An antibody binding this site on a putative bacterial pterin-4-alpha-carbinolamine dehydratase faces a mixed chemical surface. Neighbouring arginines lie close to a glutamate, so a charge that attracts one side chain can repel another, while nearby loops and a helix offer nonpolar groups to cover.

Target sequence: MKLIDQHCTHGAPALDPATIQTRLLDVPEWQAIDGTIAREFTFANYRATIDFVNAIANMAEAQNHHPEMTVGYRRCTVAYTTHSAGGALSDNDFICAARADAIYVQGPSA

Starting antibody Fv: VH: EVTLKESGPALVKPTQTLTLTCTFSGFSLSTSQLEAGWIRQPPGKALEWLANIFLADEKNYNPSLKNRLTISKDTSKNQVVLTMTNMDPVDTATYYCARVKNQAFDVWGQGTMVTVSS VL: DIQMTQSPSSLSASVGDRVTITCLASEDVNKYLAWYQQKPGKAPKLLIYAASKLQSGVPSRFSGSGSGTDYTLTISSLQPEDFATYYCQQDISEAETFGGGTKVEIK

The structures, like every gain or loss in binding described here, come from computation and have not been checked by experiment. Residues are numbered sequentially along each chain, without an antibody numbering scheme, and those of the binder are labelled heavy or light. Each round is built on and compared with the reference, the best design so far.

Round 1 makes the changes light Y32→R/S93→I. In the starting design, light Y32 in CDR-L1 hydrogen-bonds to target E40 and rests against target R75, while light S93 in CDR-L3 has a backbone hydrogen bond to target R74. The pair is expected to reduce affinity sharply and is set aside. The variant cannot be placed reliably on the target, and this comparison alone does not say which change is responsible.

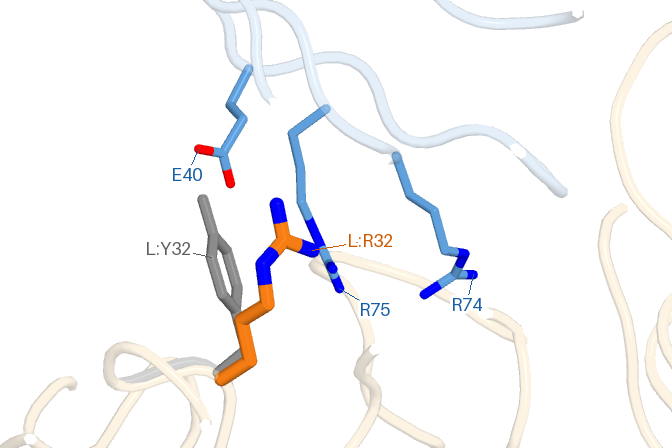
Light Y32→R overlaid on the reference pose, with the old side chain in gray, the new one in orange and target E40, R74 and R75 in blue. Dashes in these pictures mark polar contacts in a single prediction; the text counts only contacts that most of the models share.

Round 2 takes light Y32→R alone, replacing the same contacts with target E40 and R75. Again a large reduction in affinity is expected, and no dependable pose emerges. The arginine is therefore enough to do the damage. Although it could in principle pair with target E40, it probably brings positive charge too close to target R74 and R75.

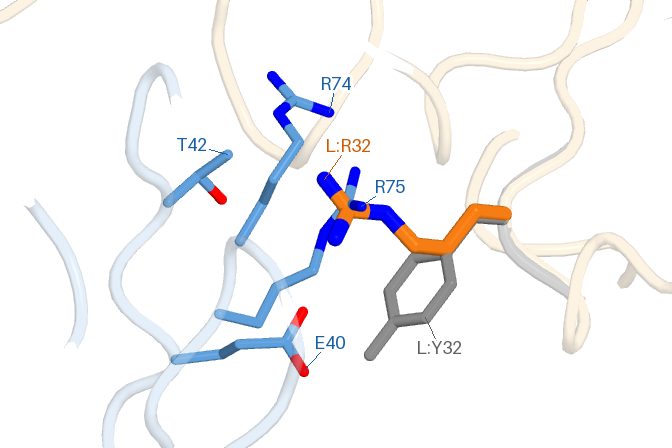
Light Y32→R overlaid on the reference pose, beside target E40, T42, R74 and R75.

Round 3 moves to CDR-H2 with heavy F54→Y/A56→S. The phenylalanine lies against target F43 and A44, and the alanine just grazes target G107. Affinity is expected to fall steeply, so the reference stands. There is no trustworthy complex to inspect. Each change adds a hydroxyl, and burying one without a partner at heavy 54 could be costly, though the serine may also contribute.

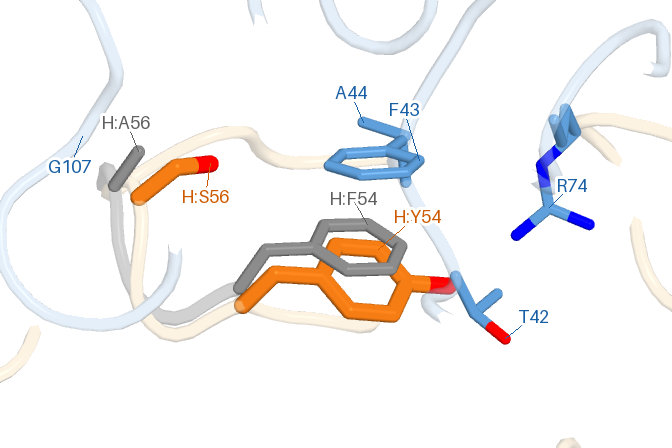
Heavy F54→Y/A56→S overlaid on the reference pose, with target T42, F43, A44, R74 and G107.

Round 4 combines heavy A56→N/Q103→D. Heavy A56 has only its glancing contact, whereas heavy Q103 in CDR-H3 hydrogen-bonds to target E40 and T42 and sits against T42 and R75. This combination is expected to enhance affinity and becomes the reference. The aspartate keeps the bond to target T42 and forms a salt bridge with R75, despite lying near the like charge of E40. Heavy N56 brushes target A48 and Y104, and light Y32 gains packing against target E40. A shorter polar residue engaging target R75 plausibly helps, but neither change is tested alone.

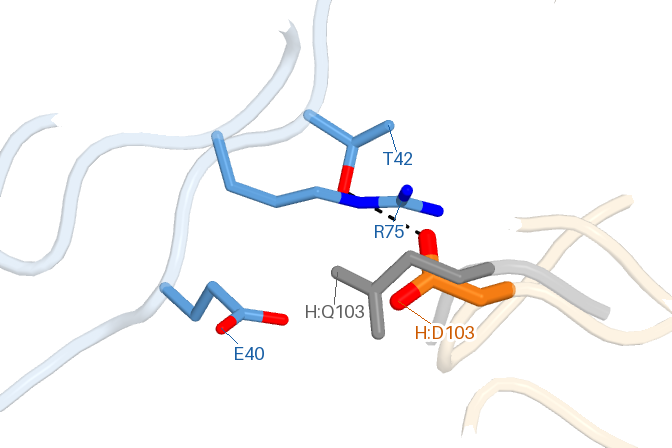
Heavy Q103→D among target E40, T42 and R75.

Round 5 tries heavy E58→I/D103→W. Heavy E58 in CDR-H2 leans on target A44, and heavy D103 has its polar links to target T42 and R75. The expected result is greatly reduced affinity, and neither change is kept. No reliable pose is found. Tryptophan may be too bulky for this polar spot, although the isoleucine's share is unknown.

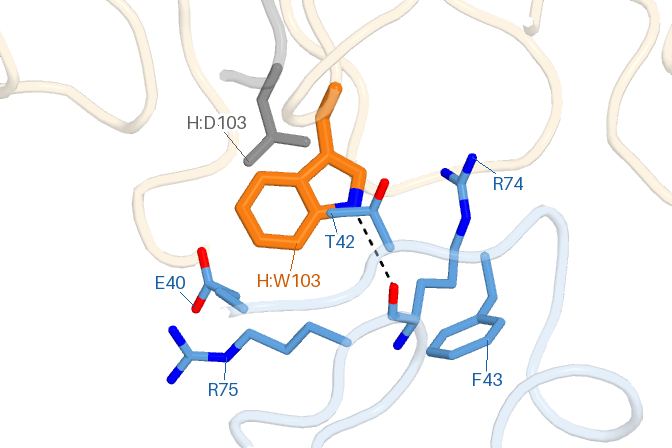
Heavy D103→W with target E40, T42, F43, R74 and R75.

Round 6 makes light E94→F in CDR-L3, where the glutamate lies against target N45 and Y73 and hydrogen-bonds to the latter. This change is expected to reduce affinity severely and is dropped. The binding geometry becomes uncertain. A phenyl ring cannot replace the carboxylate as a hydrogen-bond acceptor, and its bulk may also fit poorly between these target loops.

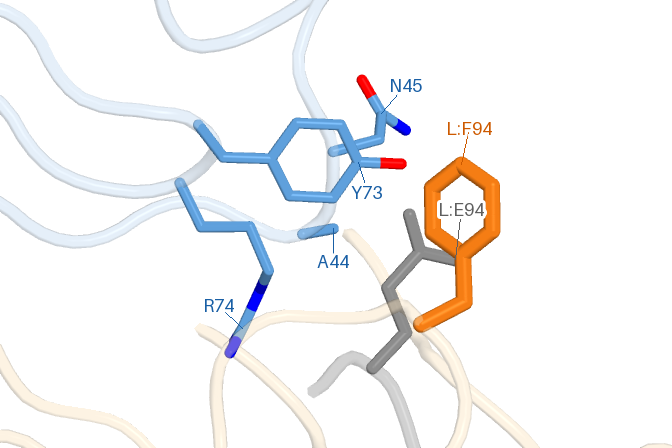
Light E94→F near target A44, N45, Y73 and R74.

Round 7 introduces light I92→Y, at a CDR-L3 position that meets target R74 through a backbone hydrogen bond. Enhanced affinity is expected, and the tyrosine joins the reference. Its ring settles against target Y73, and backbone bonding now reaches both R74 and R75 of the target. The likely benefit is aromatic packing that isoleucine did not supply.

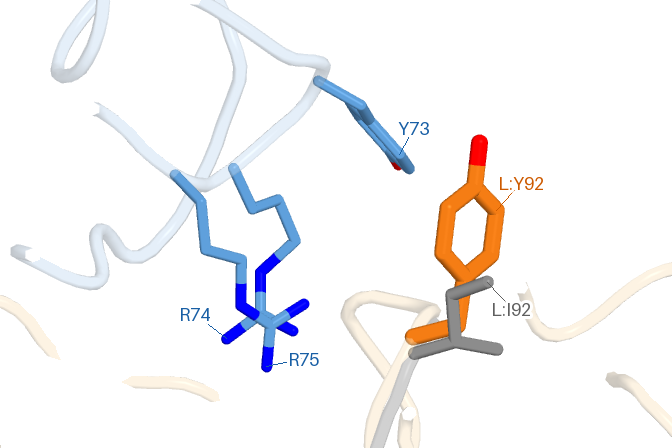
Light I92→Y beside target Y73, R74 and R75.

Round 8 tests heavy N60→V/K101→M. Heavy N60 in CDR-H2 rests on target A44 and hydrogen-bonds to its backbone, while heavy K101 in CDR-H3 only skims target E29 in the current reference. Together the changes are expected to reduce affinity, so both are discarded. Neither new side chain holds a steady contact with the target. Losing the asparagine's amide is a plausible cause, though removing the lysine's charge may matter too.

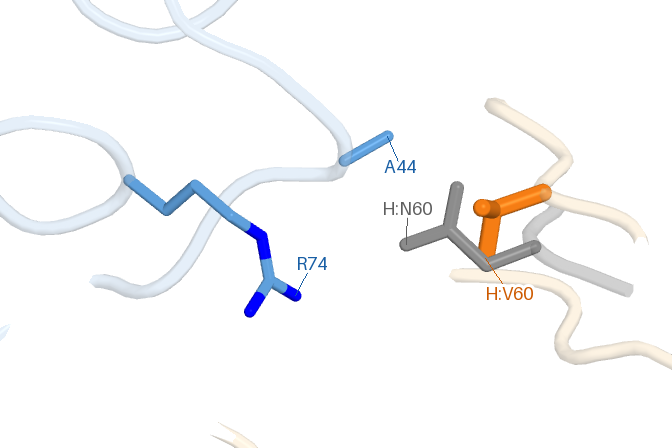
Heavy N60→V with target A44 and R74.

Round 9 pairs heavy F54→V/light Y32→F. Heavy F54 covers target T42, F43 and A44, and light Y32 lies against target E40 and R75 while hydrogen-bonding to E40. A large loss of affinity is expected, leaving the reference in place. The variant has no convincing pose. Valine offers much less surface than the ring it replaces, and phenylalanine lacks the tyrosine hydroxyl, so either or both could be responsible.

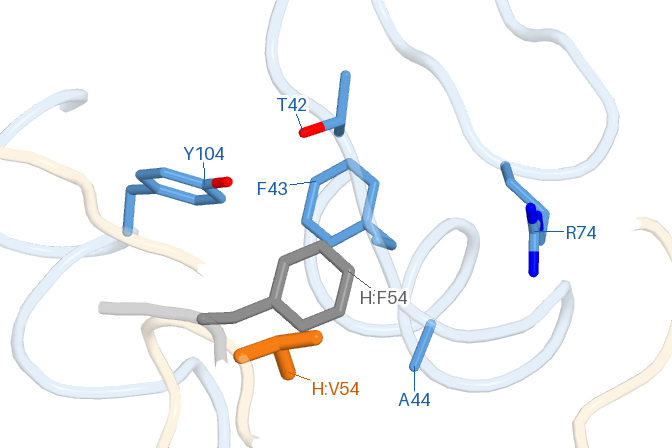
Heavy F54→V with target T42, F43, A44, R74 and Y104.

Round 10 makes light S93→F, where the serine has a backbone hydrogen bond to target R74. Affinity is expected to stay essentially unchanged, and the reference keeps serine. Phenylalanine preserves the same bond and adds no contact, which suggests that this position works mainly through its main chain.

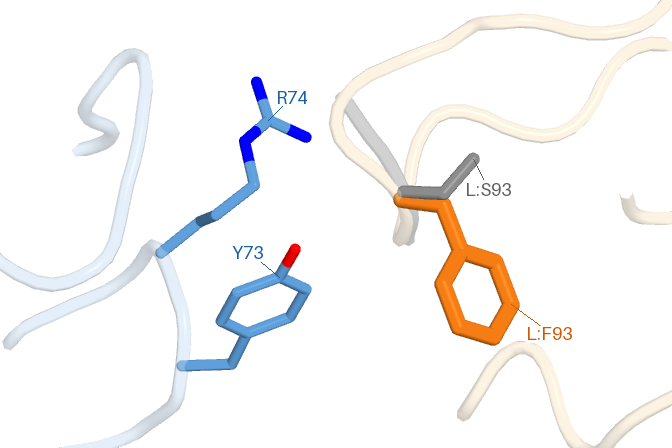
Light S93→F next to target Y73 and R74.

Round 11 applies light Y32→K/Y92→W. The first tyrosine contacts target E40 and R75, and the second lies on target Y73 with backbone bonds to R74 and R75. These changes are expected to reduce affinity drastically and are not carried forward. No pose can be trusted. The result resembles that of arginine at light 32, pointing again to an unwelcome positive charge, although the tryptophan's effect is not separated.

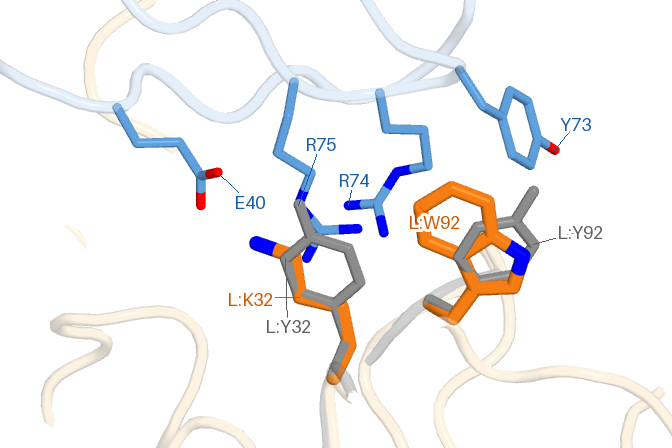
Light Y32→K/Y92→W overlaid on the reference pose, with target E40, Y73, R74 and R75.

Round 12 makes heavy E58→A, shortening a side chain that rests on target A44. The change is expected to enhance affinity, and the variant becomes the reference. Alanine makes only faint contact with target A44, so the contacts do not explain the gain. One possibility is that the glutamate pays to shed water at the interface without finding a charged partner.

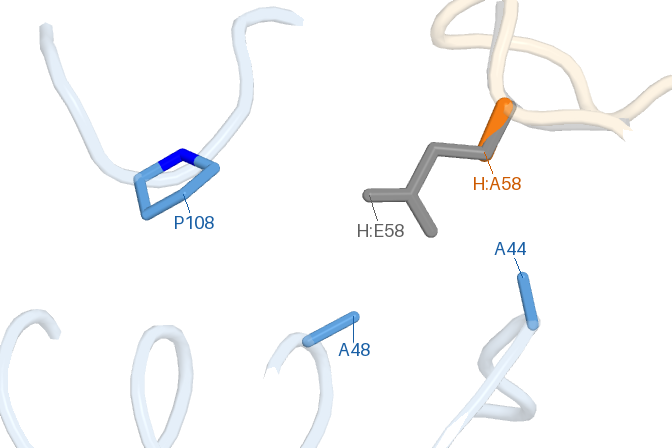
Heavy E58→A near target A44, A48 and P108.

Round 13 brings in heavy L55→V/D103→S. Heavy L55 in CDR-H2 touches target V105, and heavy D103 bonds to target T42 and R75 while sitting close to E40. Affinity is expected to rise, and both changes enter the reference. Valine fits against Y104 and V105 on the target helix, and serine hydrogen-bonds to target R75. Relief of the repulsion from target E40 may offset the lost salt bridge, and the valine's packing may help as well, but their shares cannot be separated.

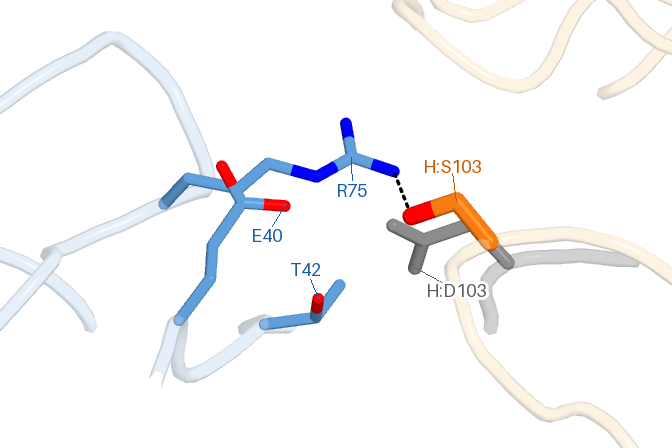
Heavy D103→S among target E40, T42 and R75.

Round 14 examines light Y32→P/S93→Y. Light Y32 still bonds to target E40 and lies against it and R75, and light S93 retains its backbone bond to target R74. Reduced affinity is expected, so the reference holds. Proline touches target R75 but loses E40, while the new tyrosine keeps the backbone bond. Since light 93 has already tolerated an aromatic ring, the proline is the likelier cause.

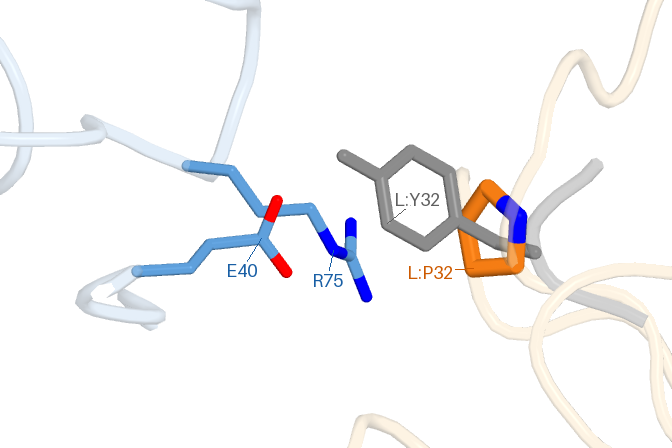
Light Y32→P beside target E40 and R75.

Round 15 joins heavy V55→I/light Y92→W. The valine sits on target Y104 and V105, and the tyrosine meets target Y73, with a backbone bond to R74. This pair is expected to reduce affinity and is left behind. All those contacts persist, and heavy E35 even gains a hydrogen bond to target Y104, so the contacts offer no explanation. The larger side chains may simply fit less comfortably.

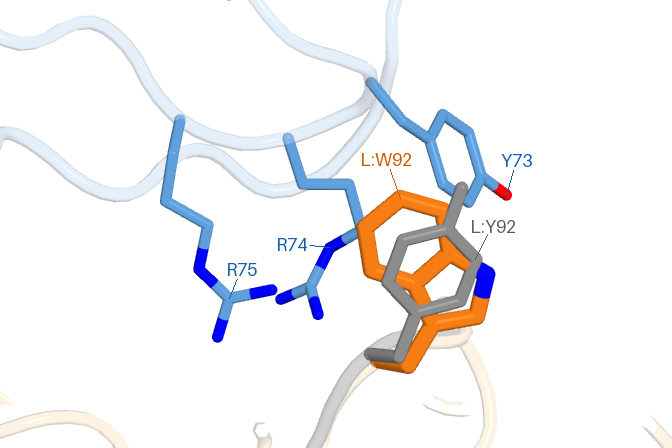
Light Y92→W with target Y73, R74 and R75.

Round 16 makes heavy Q33→N/V55→G. Heavy Q33 in CDR-H1 hydrogen-bonds to target R39 and lies against V105, on the same target helix that heavy V55 contacts. The expected effect is lower affinity, and the reference is retained. Asparagine merely grazes target E29, and glycine has no lasting contact. Both replacements appear too short to reach the former partners.

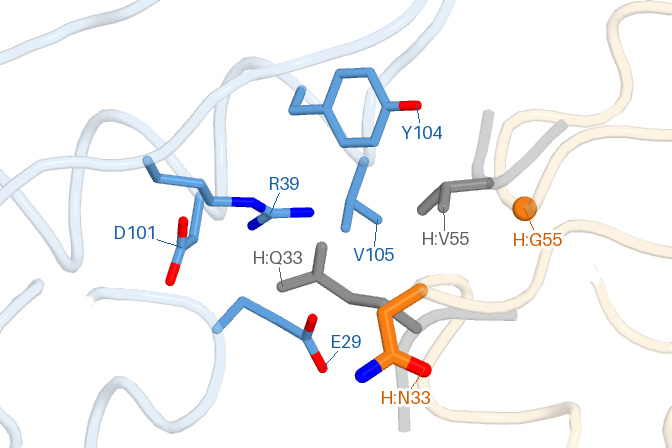
Heavy Q33→N/V55→G with target E29, R39, D101, Y104 and V105.

Round 17 tests light D91→Y in CDR-L3. The aspartate engages target R74 and R75 through both salt bridges and backbone hydrogen bonds. Tyrosine is expected to reduce affinity and is not adopted. The backbone bonds survive and heavy S103 gains a hydrogen bond to target T42, but the salt bridges disappear. The negative charge thus seems to contribute something that these neutral contacts cannot replace.

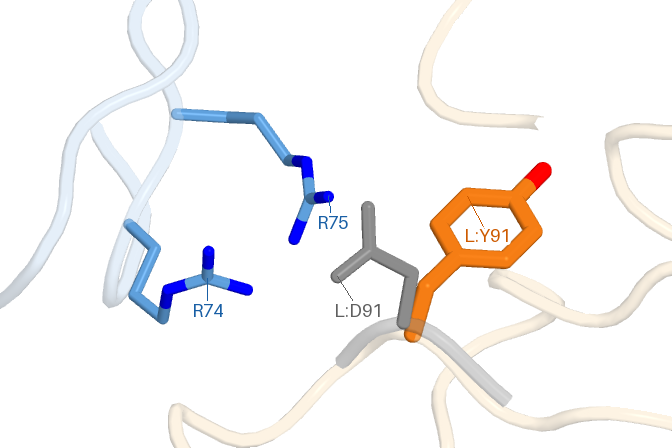
Light D91→Y beside target R74 and R75.

The best design overall is the reference from round 13, which carries heavy L55→V/A56→N/E58→A/Q103→S and light I92→Y. Together these changes are expected to enhance affinity greatly over the start, and the interface is modelled with confidence.

Final design: VH: EVTLKESGPALVKPTQTLTLTCTFSGFSLSTSQLEAGWIRQPPGKALEWLANIFVNDAKNYNPSLKNRLTISKDTSKNQVVLTMTNMDPVDTATYYCARVKNSAFDVWGQGTMVTVSS VL: DIQMTQSPSSLSASVGDRVTITCLASEDVNKYLAWYQQKPGKAPKLLIYAASKLQSGVPSRFSGSGSGTDYTLTISSLQPEDFATYYCQQDYSEAETFGGGTKVEIK

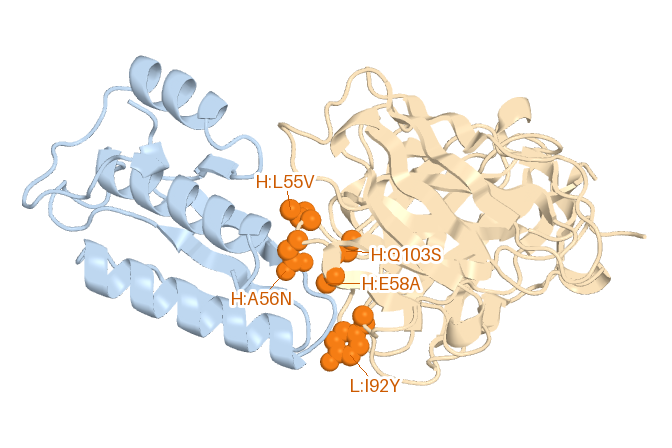
The whole final complex, with the target in pale blue, the binder in pale orange and the side chains that differ from the start as orange spheres.

The predictions favor a light chain that holds the target's Y73, R74 and R75 with a blend of charge, backbone bonds and aromatic packing. That means aspartate at light 91 for the arginines, tyrosine at light 92 against target Y73, and glutamate at light 94 to hydrogen-bond to that same residue. Light 93 contributes through its backbone and tolerates phenylalanine. Light 32 does best as tyrosine, spanning target E40 and R75.

On the heavy chain, the predictions favor phenylalanine at 54 and asparagine at 60 against the target loop around A44, with a small alanine at heavy 58. Valine at heavy 55 covers the target helix, glutamine at heavy 33 reaches target R39, and a small polar residue at heavy 103 engages target R75. Apart from heavy 58, these preferences rest on paired changes and are less certain.

The clearest things to avoid are a positive charge at light 32 and an aromatic ring in place of the acid at light 91 or 94. The paired changes also caution against great bulk at heavy 103, altering the ring at heavy 54, and trimming heavy 33 and 55 until they no longer reach their partners.